Side-chain changes in a nanobody modelled against a Curtobacterium acetyltransferase

A helical arginine supplied a positive charge to an otherwise largely hydrophobic and acidic site on the target, an acetyltransferase (GNAT) domain-containing protein from an unclassified Curtobacterium. The binder was a 112-residue nanobody. All structures were models, and all effects on binding were predicted from them rather than measured.

Target sequence: MDLAEPTDRTLFVEFLTTNRFPFHVSASPTRGAIEKRIDDGAFASPEHAVFRVDVDGALTGIVVLDDLDDDAPMIDIRLAEPSRGNGIGTVLVGALADHVFAAFPDITRIEAQTRDDNVAMRKALARNSWVQEAHYRRTWPVDGGAPRDSVAYGILREDHLSGTTTPFLTDVPRRA

Starting nanobody: EVQLVESGGGLVQAGGSLRLSCVASGIPVEIALMAWYRQPPGNERDWVATILLRHTDYADSVKGRFTVSRDNAKNTLYLQMNSLEPEDTATYYCWDVVRLIWGQGTLVTVSS

Folding the sequences together gives this model.
């Protein structure tokens, strides 16, 4: 998607305003808030990319990549109707990682964050060999309540391609 | 117009195997987001498996026993069911997730 193109901008705004995202900071974003973010450069290339997810000709989701000037971009996935316990999220996360690693040959990993209680997304990530790399306490604002925790997941290019999990060091390395 | 037709159901003894077919017309199964569901007698439909491109996912109750696959030349989705248990008795449906289209179902009965 190119959000400078009016048709793509309209699709992006309509998708975000006509769907509910209960585990995002703004579960039901307004048109004005989204358009302000577009105009402020929150989705601007080359640091960002916006994809539409088309399954069989139907717009099913939007994906935003941030920090593309790094070798470890952050992904924000919003699906029209991601449902728990029916495998849709799992197969979509897998297909998206395939596409992102193919489209950006220089990146070495992908990162994603979600609320700690977003069990469906956490299962979809884990079933695709993503590794929980961090747990951030009280980092996720919510209306009418205490902030929630967020969790961060990552997938390495080589682990995605082979279906493996590269472990990380759990102790402080000793100096030579 | 999209049509999905399941077949291959029948009576099988516990521990046995069965392969269900879902022949699609009007869509290419190669790129479709498809799922298998089942409805046990007197109960609601339960999710079984989902497939998109090379990616699959399974309900915990069938993982390791059931395998979803497809034959793109025949435009057919398959569900290979191994190590069948009486709890697997149900009418099995294939489903086009995006188009919200169900097949007519095929009955599987697993005897003890």
């Amino acid at each position: 998607m190119d959000l400078a193109e009016p048709t793509d901008r309209t699709l992006f705004v309509e998708f975000l305003t006509t769907n509910r995202f209960p585990f995002h900071v703004s579960a039901s974003p307004t048109r004005g808030a989204i358009e302000k973010r577009i105009d402020d450069g929150a989705f601007a290339s080359p640091e960002h990319a916006v994809f539409r997810v088309d399954v069989d000709g139907a717009l099913t989701g939007i994906v935003v990549l941030d920090d593309l000037d790094d070798d470890a971009p952050m992904i924000d996935i919003r699906l029209a109707e991601p449902s728990r316990g029916n495998g849709i999220g799992t197969v979509l996360v897998g297909a998206l990682a395939d596409h992102v690693f193919a489209a950006f040959p220089d990146i070495t990993r992908i990162e994603a964050q979600t609320r700690d209680d977003n069990v469906a997304m956490r299962k979809a990530l884990a079933r695709n060999s993503w590794v929980q790399e961090a747990h951030y306490r009280r980092t996720w604002p919510v209306d009418g309540g205490a902030p929630r925790d967020s969790v961060a997941y990552g997938i390495l290019r080589e682990d995605h391609l082979s279906g493996t999990t590269t472990p990380f060091l759990t102790d402080v390395p000793r100096r030579a | 117009e999209v049509q999905l037709v399941e077949s291959g159901g029948g009576l099988v003894q516990a521990g046995g195997s069965l392969r269900l077919s879902c022949v699609a017309s009007g869509i290419p199964v190669e790129i479709a987001l498809m799922a298998w569901y089942r409805q046990p007698p007197g109960n609601e439909r339960d999710w079984v498996a989902t497939i998109l491109l090379r990616h699959t996912d399974y309900a915990d109750s069938v993982k390791g026993r059931f395998t979803v696959s497809r034959d793109n030349a025949k435009n057919t989705l398959y569900l290979q069911m191994n190590s069948l248990e009486p709890e697997d008795t149900a009418t099995y449906y294939c489903w086009d997730v995006v188009r919200l289209i169900w097949g007519q179902g095929t009955l599987v009965t697993v005897s003890s």

Residues were numbered sequentially along each chain, not by an antibody scheme. The nanobody's CDR2 loop lay across the target helix bearing Ile88, Val91 and Leu92 and reached the target's Asp98 and Arg127, while CDR1 and CDR3 faced target Val55 and Asp56. Each step changed the baseline, meaning the best nanobody up to that point.

Step 1 combined p.Arg54Val and p.His55Ser in CDR2. Arg54 had formed a salt bridge with target Asp98. His55 had hydrogen-bonded to that aspartate and to the backbone of target Gly94 and Ala95, while resting against Val91. The variant was predicted to underperform the baseline by a wide margin. It could not be placed reliably, perhaps because neither short replacement could reach Asp98.

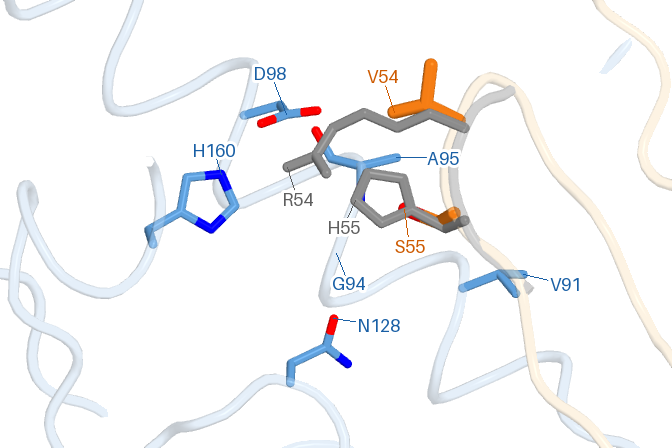
Close-up of p.His55Ser and p.Arg54Val near target Val91, Gly94, Ala95 and Asp98, with old side chains gray, new ones orange and target residues blue. The close-ups each come from a single predicted structure, whose polar contacts are dashed; the text goes by what most predictions agree on, which may be fewer bonds.

Step 2 paired p.Ile31Leu in CDR1 with p.Leu52Met in CDR2. Ile31 had grazed target Val55 and Asp56, and Leu52 had lain against target Val91 and Leu92. This variant was expected to bind less tightly than the baseline. Met52 kept both hydrophobic partners and Leu31 still brushed Asp56, so the contacts did not explain the loss.

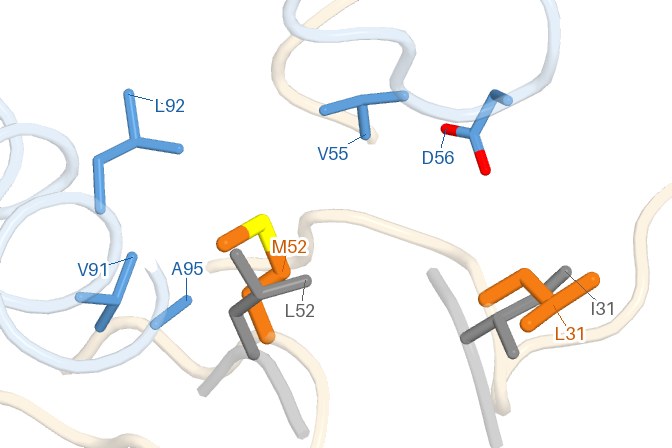
Close-up of p.Leu52Met and p.Ile31Leu with target Val55, Asp56, Val91 and Leu92.

Step 3 introduced p.Asp57Pro in CDR2 and p.Val97Ile in CDR3. Asp57 had sat against target Gly87, hydrogen-bonded to Thr90 and formed a salt bridge with Arg127; Val97 had touched target Ile88. The computed effect was strongly unfavorable. No dependable pose emerged. Proline lacks a carboxylate and constrains the backbone, either of which could have mattered, as could the added bulk at 97.

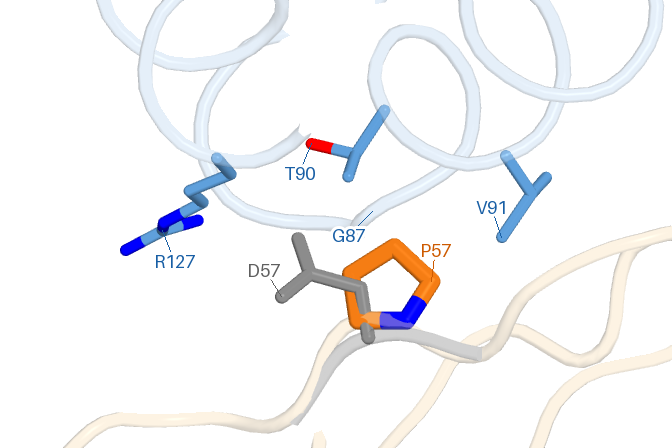
Close-up of p.Asp57Pro, overlaid on the earlier design's pose, with target Gly87, Thr90 and Arg127.

Step 4 made p.Ile31Val, at the fringe of the interface, and p.Asp57Leu, at the contact with target Thr90 and Arg127. The resulting nanobody fell far below the baseline in predicted binding. Its position on the target was again uncertain. Leucine resembles aspartate in shape but offers neither charge nor hydrogen bonding, making it the likelier cause.

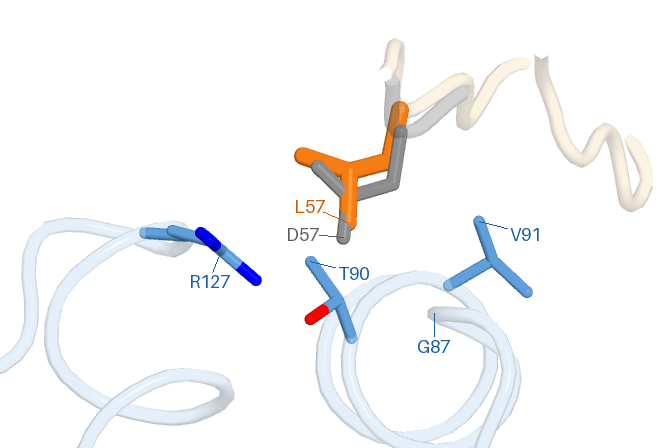
Close-up of p.Asp57Leu with target Gly87, Thr90, Val91 and Arg127.

Step 5 tested p.Ile31Thr and p.Met34Leu in CDR1. Ile31 had only skimmed the target, and Met34 had made no consistent contact. The variant was predicted to bind about as tightly as the baseline and was not kept. Neither new residue engaged the target steadily, suggesting that little had depended on the light touch of Ile31.

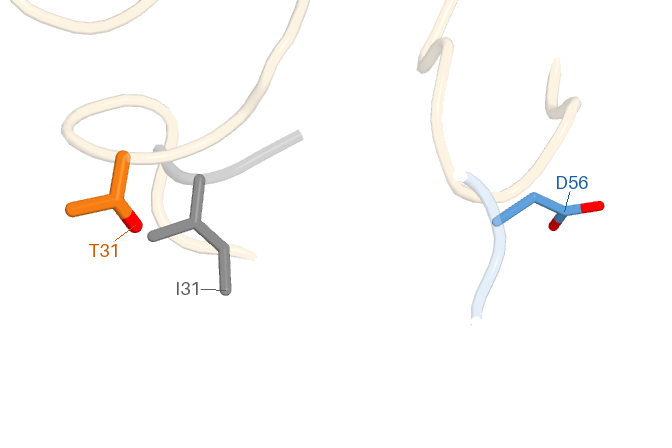
Close-up of p.Ile31Thr with target Asp56.

Step 6 altered CDR3 with p.Val97Thr, p.Val98Ile and p.Leu100Lys. Val97 had touched target Ile88, Val98 had touched target Val55, and Leu100 had lacked a regular partner. The modelled effect on binding was favorable, and all three changes entered the baseline. Thr97 stayed against Ile88, while Ile98 reached target Ala58 as well as Val55. Lys100 made no lasting contact, and the nanobody's Arg99 lost its close packing with target Asp56 but kept the salt bridge. Fuller coverage of the hydrophobic strands by Ile98 was a plausible reason, although no change was tested alone.

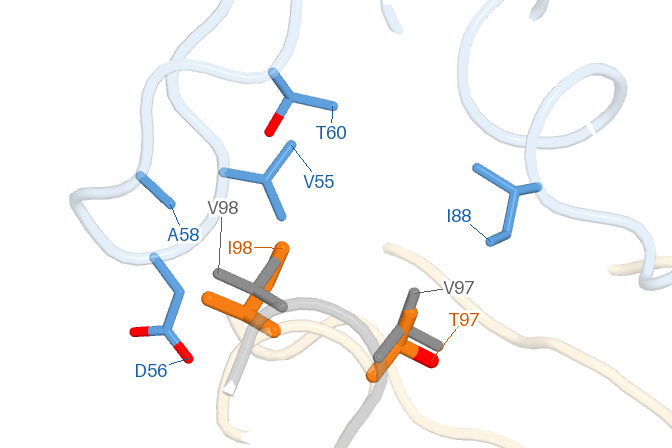
Close-up of p.Val98Ile and p.Val97Thr with target Val55, Ala58 and Ile88.

Step 7 brought p.Thr50Arg, p.Leu52Tyr and p.Asp57Glu into CDR2. Thr50 had hydrogen-bonded to the backbone of target Asn86 and touched Gly87 and Val91. Leu52 had also met Val91, and Asp57 had engaged target Thr90 and Arg127. This nanobody was predicted to underperform the baseline severely. It found no convincing placement. Every replacement was larger, so crowding against the helix may have outweighed the charge preserved at 57.

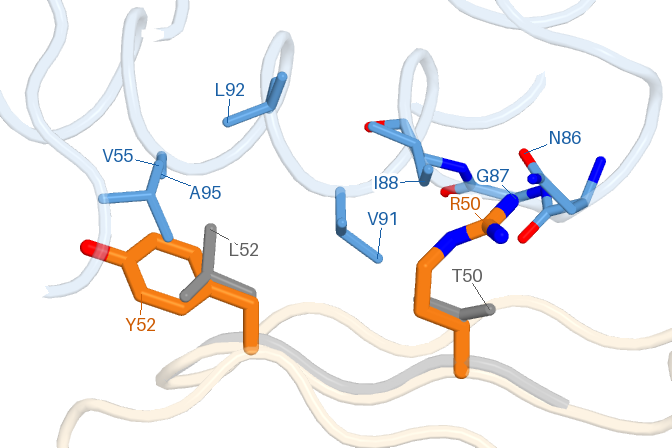
Close-up of p.Leu52Tyr and p.Thr50Arg, overlaid on the earlier design's pose, with target Asn86, Gly87, Val91 and Leu92.

Step 8 combined p.Pro28Asp in CDR1 with p.Tyr58Lys in CDR2, neither original residue having held a stable contact. The variant was expected to bind more tightly than the baseline, and both changes were carried forward. Asp28 remained free of the target, and Lys58 only grazed target Arg127. Elsewhere, the nanobody's Ile31 settled against target Asp56, and its Lys63 no longer lay near the like charge of Arg127. The benefit may therefore have been indirect.

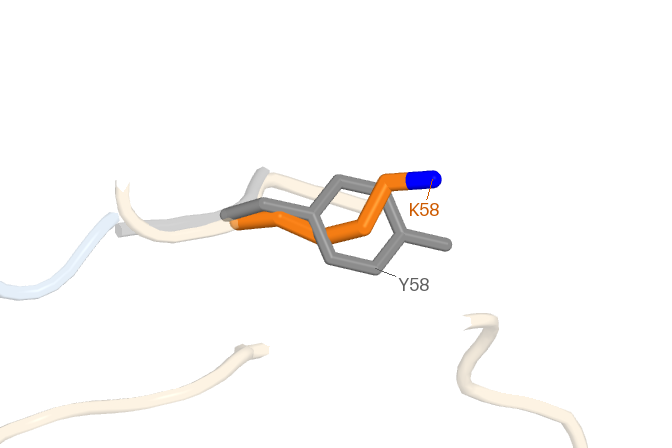
Close-up of p.Tyr58Lys, with no target residue near enough to be drawn.

Step 9 made p.Leu33Tyr in CDR1 and p.Thr97Ile in CDR3. Leu33 had spanned target Val55 and Ile88, and Thr97 had also adjoined Ile88. The predicted effect was highly unfavorable. The models yielded no trustworthy pose, possibly because two enlarged side chains competed for the space around Ile88.

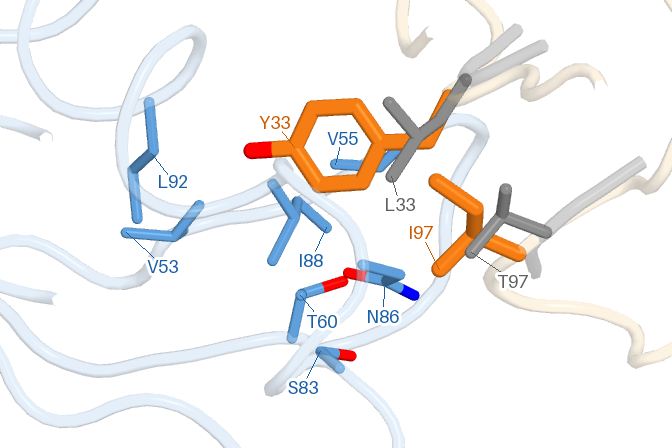
Close-up of p.Leu33Tyr and p.Thr97Ile with target Val55, Asn86, Ile88 and Leu92.

Step 10 paired p.Leu52Met with p.His55Ser. Leu52 had covered target Val55, Val91 and Leu92, and His55 had hydrogen-bonded to target Gly94, Ala95 and Asp98. The variant trailed the baseline greatly in computed binding. Met52 retained its partners, whereas Ser55 touched only Val91 and lost the hydrogen bonds. Since Met52 had accompanied a smaller loss in step 2, removal of the histidine probably did much of the damage.

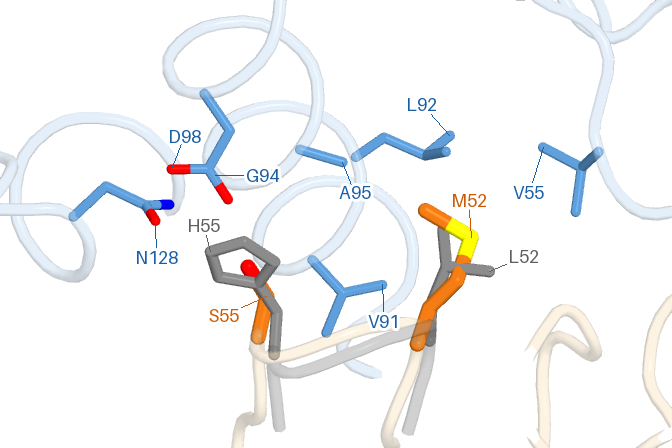
Close-up of p.His55Ser and p.Leu52Met with target Val91, Leu92, Gly94, Ala95 and Asp98.

Step 11 introduced p.Ala32Gly in CDR1, where alanine had brushed target Asp56, and p.Thr97Ala, beside target Ile88. This variant was modelled to bind about as tightly as the baseline, which was retained. Gly32 still brushed Asp56. Ala97 made only faint contact with Ile88, but the nanobody's Thr50 and Trp95 closed in on that residue and may have compensated.

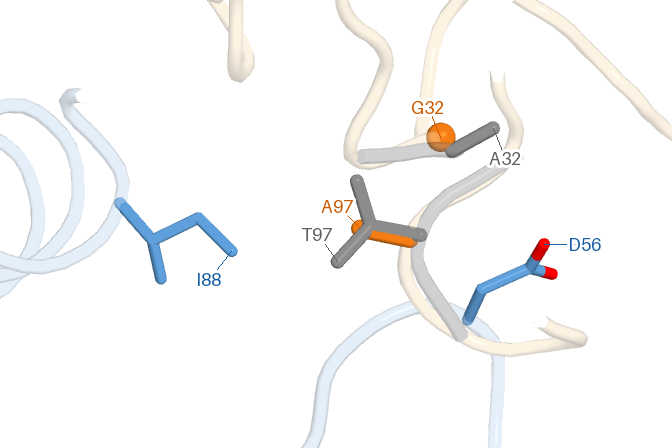
Close-up of p.Thr97Ala and p.Ala32Gly with target Asp56 and Ile88.

Step 12 tested p.Asp57Gln, at the residue bonded to target Thr90 and Arg127, and p.Thr97Leu, at the contact with target Ile88. The expected effect on binding was very unfavorable. Leu97 still met Ile88, and Gln57 lay against the same target residues as the aspartate, but without the hydrogen bond or salt bridge. The nanobody's Asp60 also lost its salt bridge to Arg127. Leaving that arginine without these acidic partners was the likely cost.

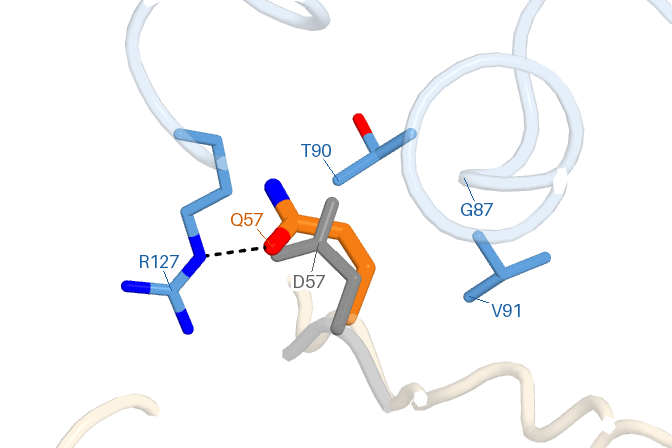
Close-up of p.Asp57Gln with target Gly87, Thr90, Val91 and Arg127.

Step 13 made two conservative changes, p.Leu33Val and p.Arg54Lys. Leu33 had touched target Val55 and Ile88, and Arg54 had paired with target Asp98. The variant was predicted to fall far short of the baseline. Lys54 preserved the salt bridge, but Val33 no longer reached Ile88, and the nanobody's Ile98 lost target Ala58. Looser hydrophobic packing seemed the likelier explanation, though lysine may also have been a poorer partner for the aspartate.

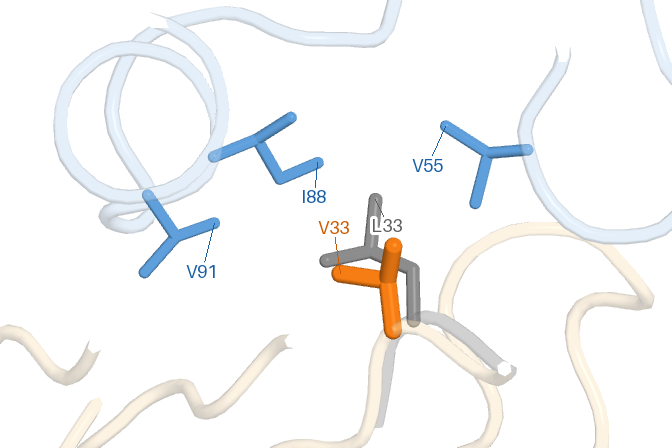
Close-up of p.Leu33Val with target Val55, Ile88 and Val91.

Step 14 combined p.Ile31Lys and p.Ala32His. Ile31 had rested on target Asp56, which Ala32 had only skimmed. This variant was computed to bind much less tightly than the baseline. His32 gained a hydrogen bond to Asp56, but Lys31 formed no salt bridge and merely grazed target Val55. The nanobody's Trp47 lost target Gly85, and its Lys63 again approached target Arg127. A shift of the whole binder may have outweighed the new bond.

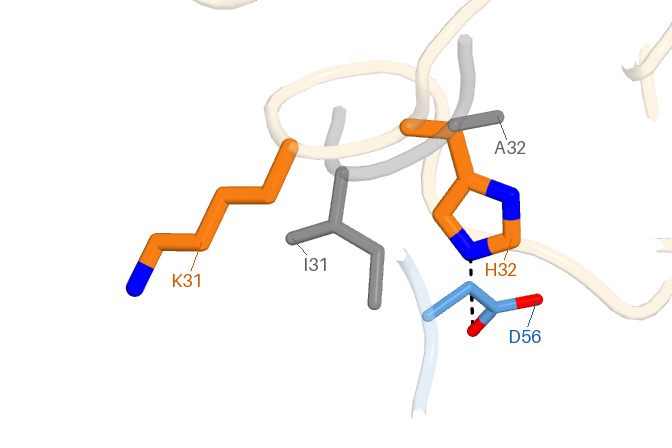
Close-up of p.Ala32His and p.Ile31Lys with target Asp56.

Step 15 introduced p.Thr56Leu and p.Asp57Gly in CDR2 and p.Arg99Gln in CDR3. Thr56 had lightly touched target Val91, while Asp57 and Arg99 had formed salt bridges with target Arg127 and Asp56, respectively. The predicted effect was sharply unfavorable. Leu56 and Gly57 only brushed target Thr90 and Val91, and Gln99 made a hydrogen bond to Asp56. The nanobody's Thr50 gained target Ile88, but Thr97 lost it and Ile31 lost Asp56. Removing charge pairs on both sides of the site probably accounted for much of the decline.

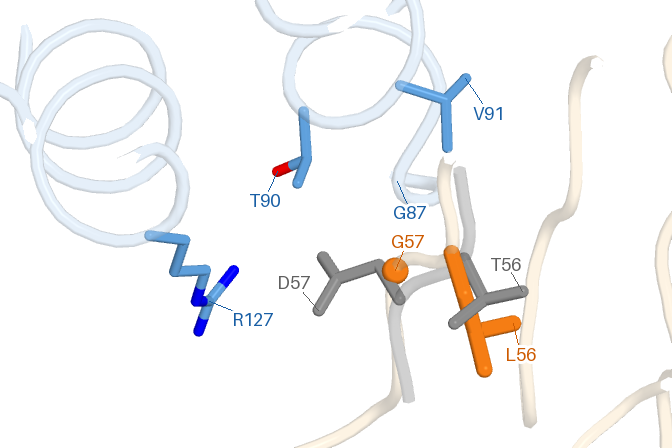
Close-up of p.Asp57Gly and p.Thr56Leu with target Gly87, Thr90, Val91 and Arg127.

Step 16 paired p.Ile31Leu with p.Arg99Gln, both at residues that had engaged target Asp56, by packing and by a salt bridge. The nanobody was expected to underperform the baseline. Leu31 only grazed target Val55 and Asp56, and Gln99 substituted a neutral hydrogen bond for the charge pair. The nanobody's Trp47 and Ile98 lost target Gly85 and Ala58, respectively. Either change could have contributed, and Leu31 had also featured in the loss at step 2.

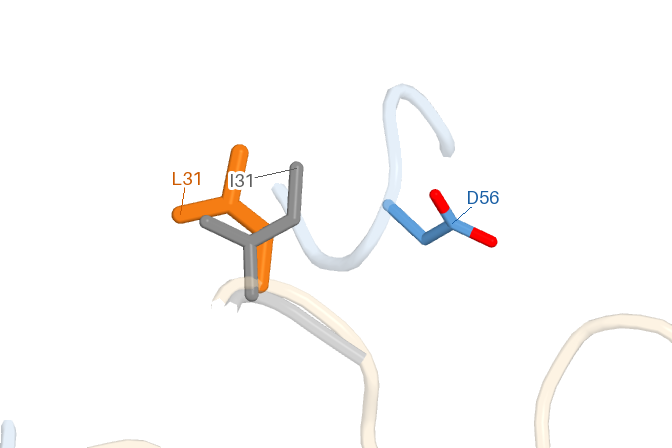
Close-up of p.Ile31Leu with target Asp56.

The best design was therefore that of step 8, carrying p.Pro28Asp, p.Tyr58Lys, p.Val97Thr, p.Val98Ile and p.Leu100Lys. It was predicted to bind far better than the starting nanobody, with moderate confidence in the modelled interface.

Final nanobody: EVQLVESGGGLVQAGGSLRLSCVASGIDVEIALMAWYRQPPGNERDWVATILLRHTDKADSVKGRFTVSRDNAKNTLYLQMNSLEPEDTATYYCWDTIRKIWGQGTLVTVSS

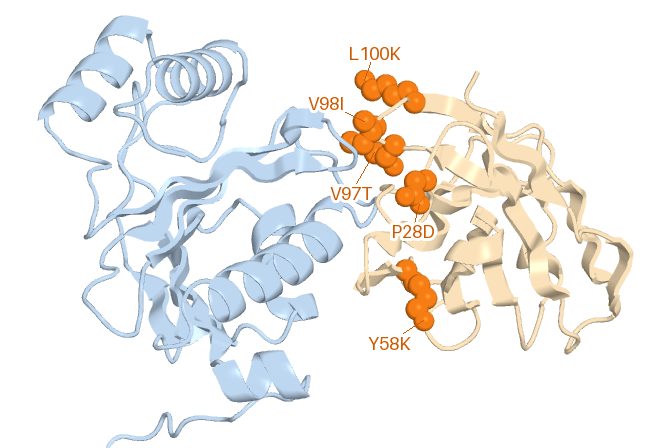
The final complex, with the target pale blue, the nanobody pale orange and side chains differing from the start as orange spheres.

Although changes were never tested singly, the predictions favored a binder that met the target's charges with their opposites: Asp57 and Asp60 for target Arg127, Arg54 for target Asp98, and Arg99 for target Asp56. They also favored keeping His55, with its hydrogen bonds to the helix. Between these polar contacts, the preferred designs placed medium-sized aliphatic side chains, Leu33, Leu52 and Ile98, over target Val55, Ala58, Ile88, Val91 and Leu92, and had a small residue at binder position 97. The nanobody's Thr50 and framework Trp47, the latter never varied, hydrogen-bonded to the backbone of target Asn86. The predictions disfavored variants that replaced Asp57, shortened His55, resized Leu33, or added bulk at binder positions 32, 50, 52 or 97.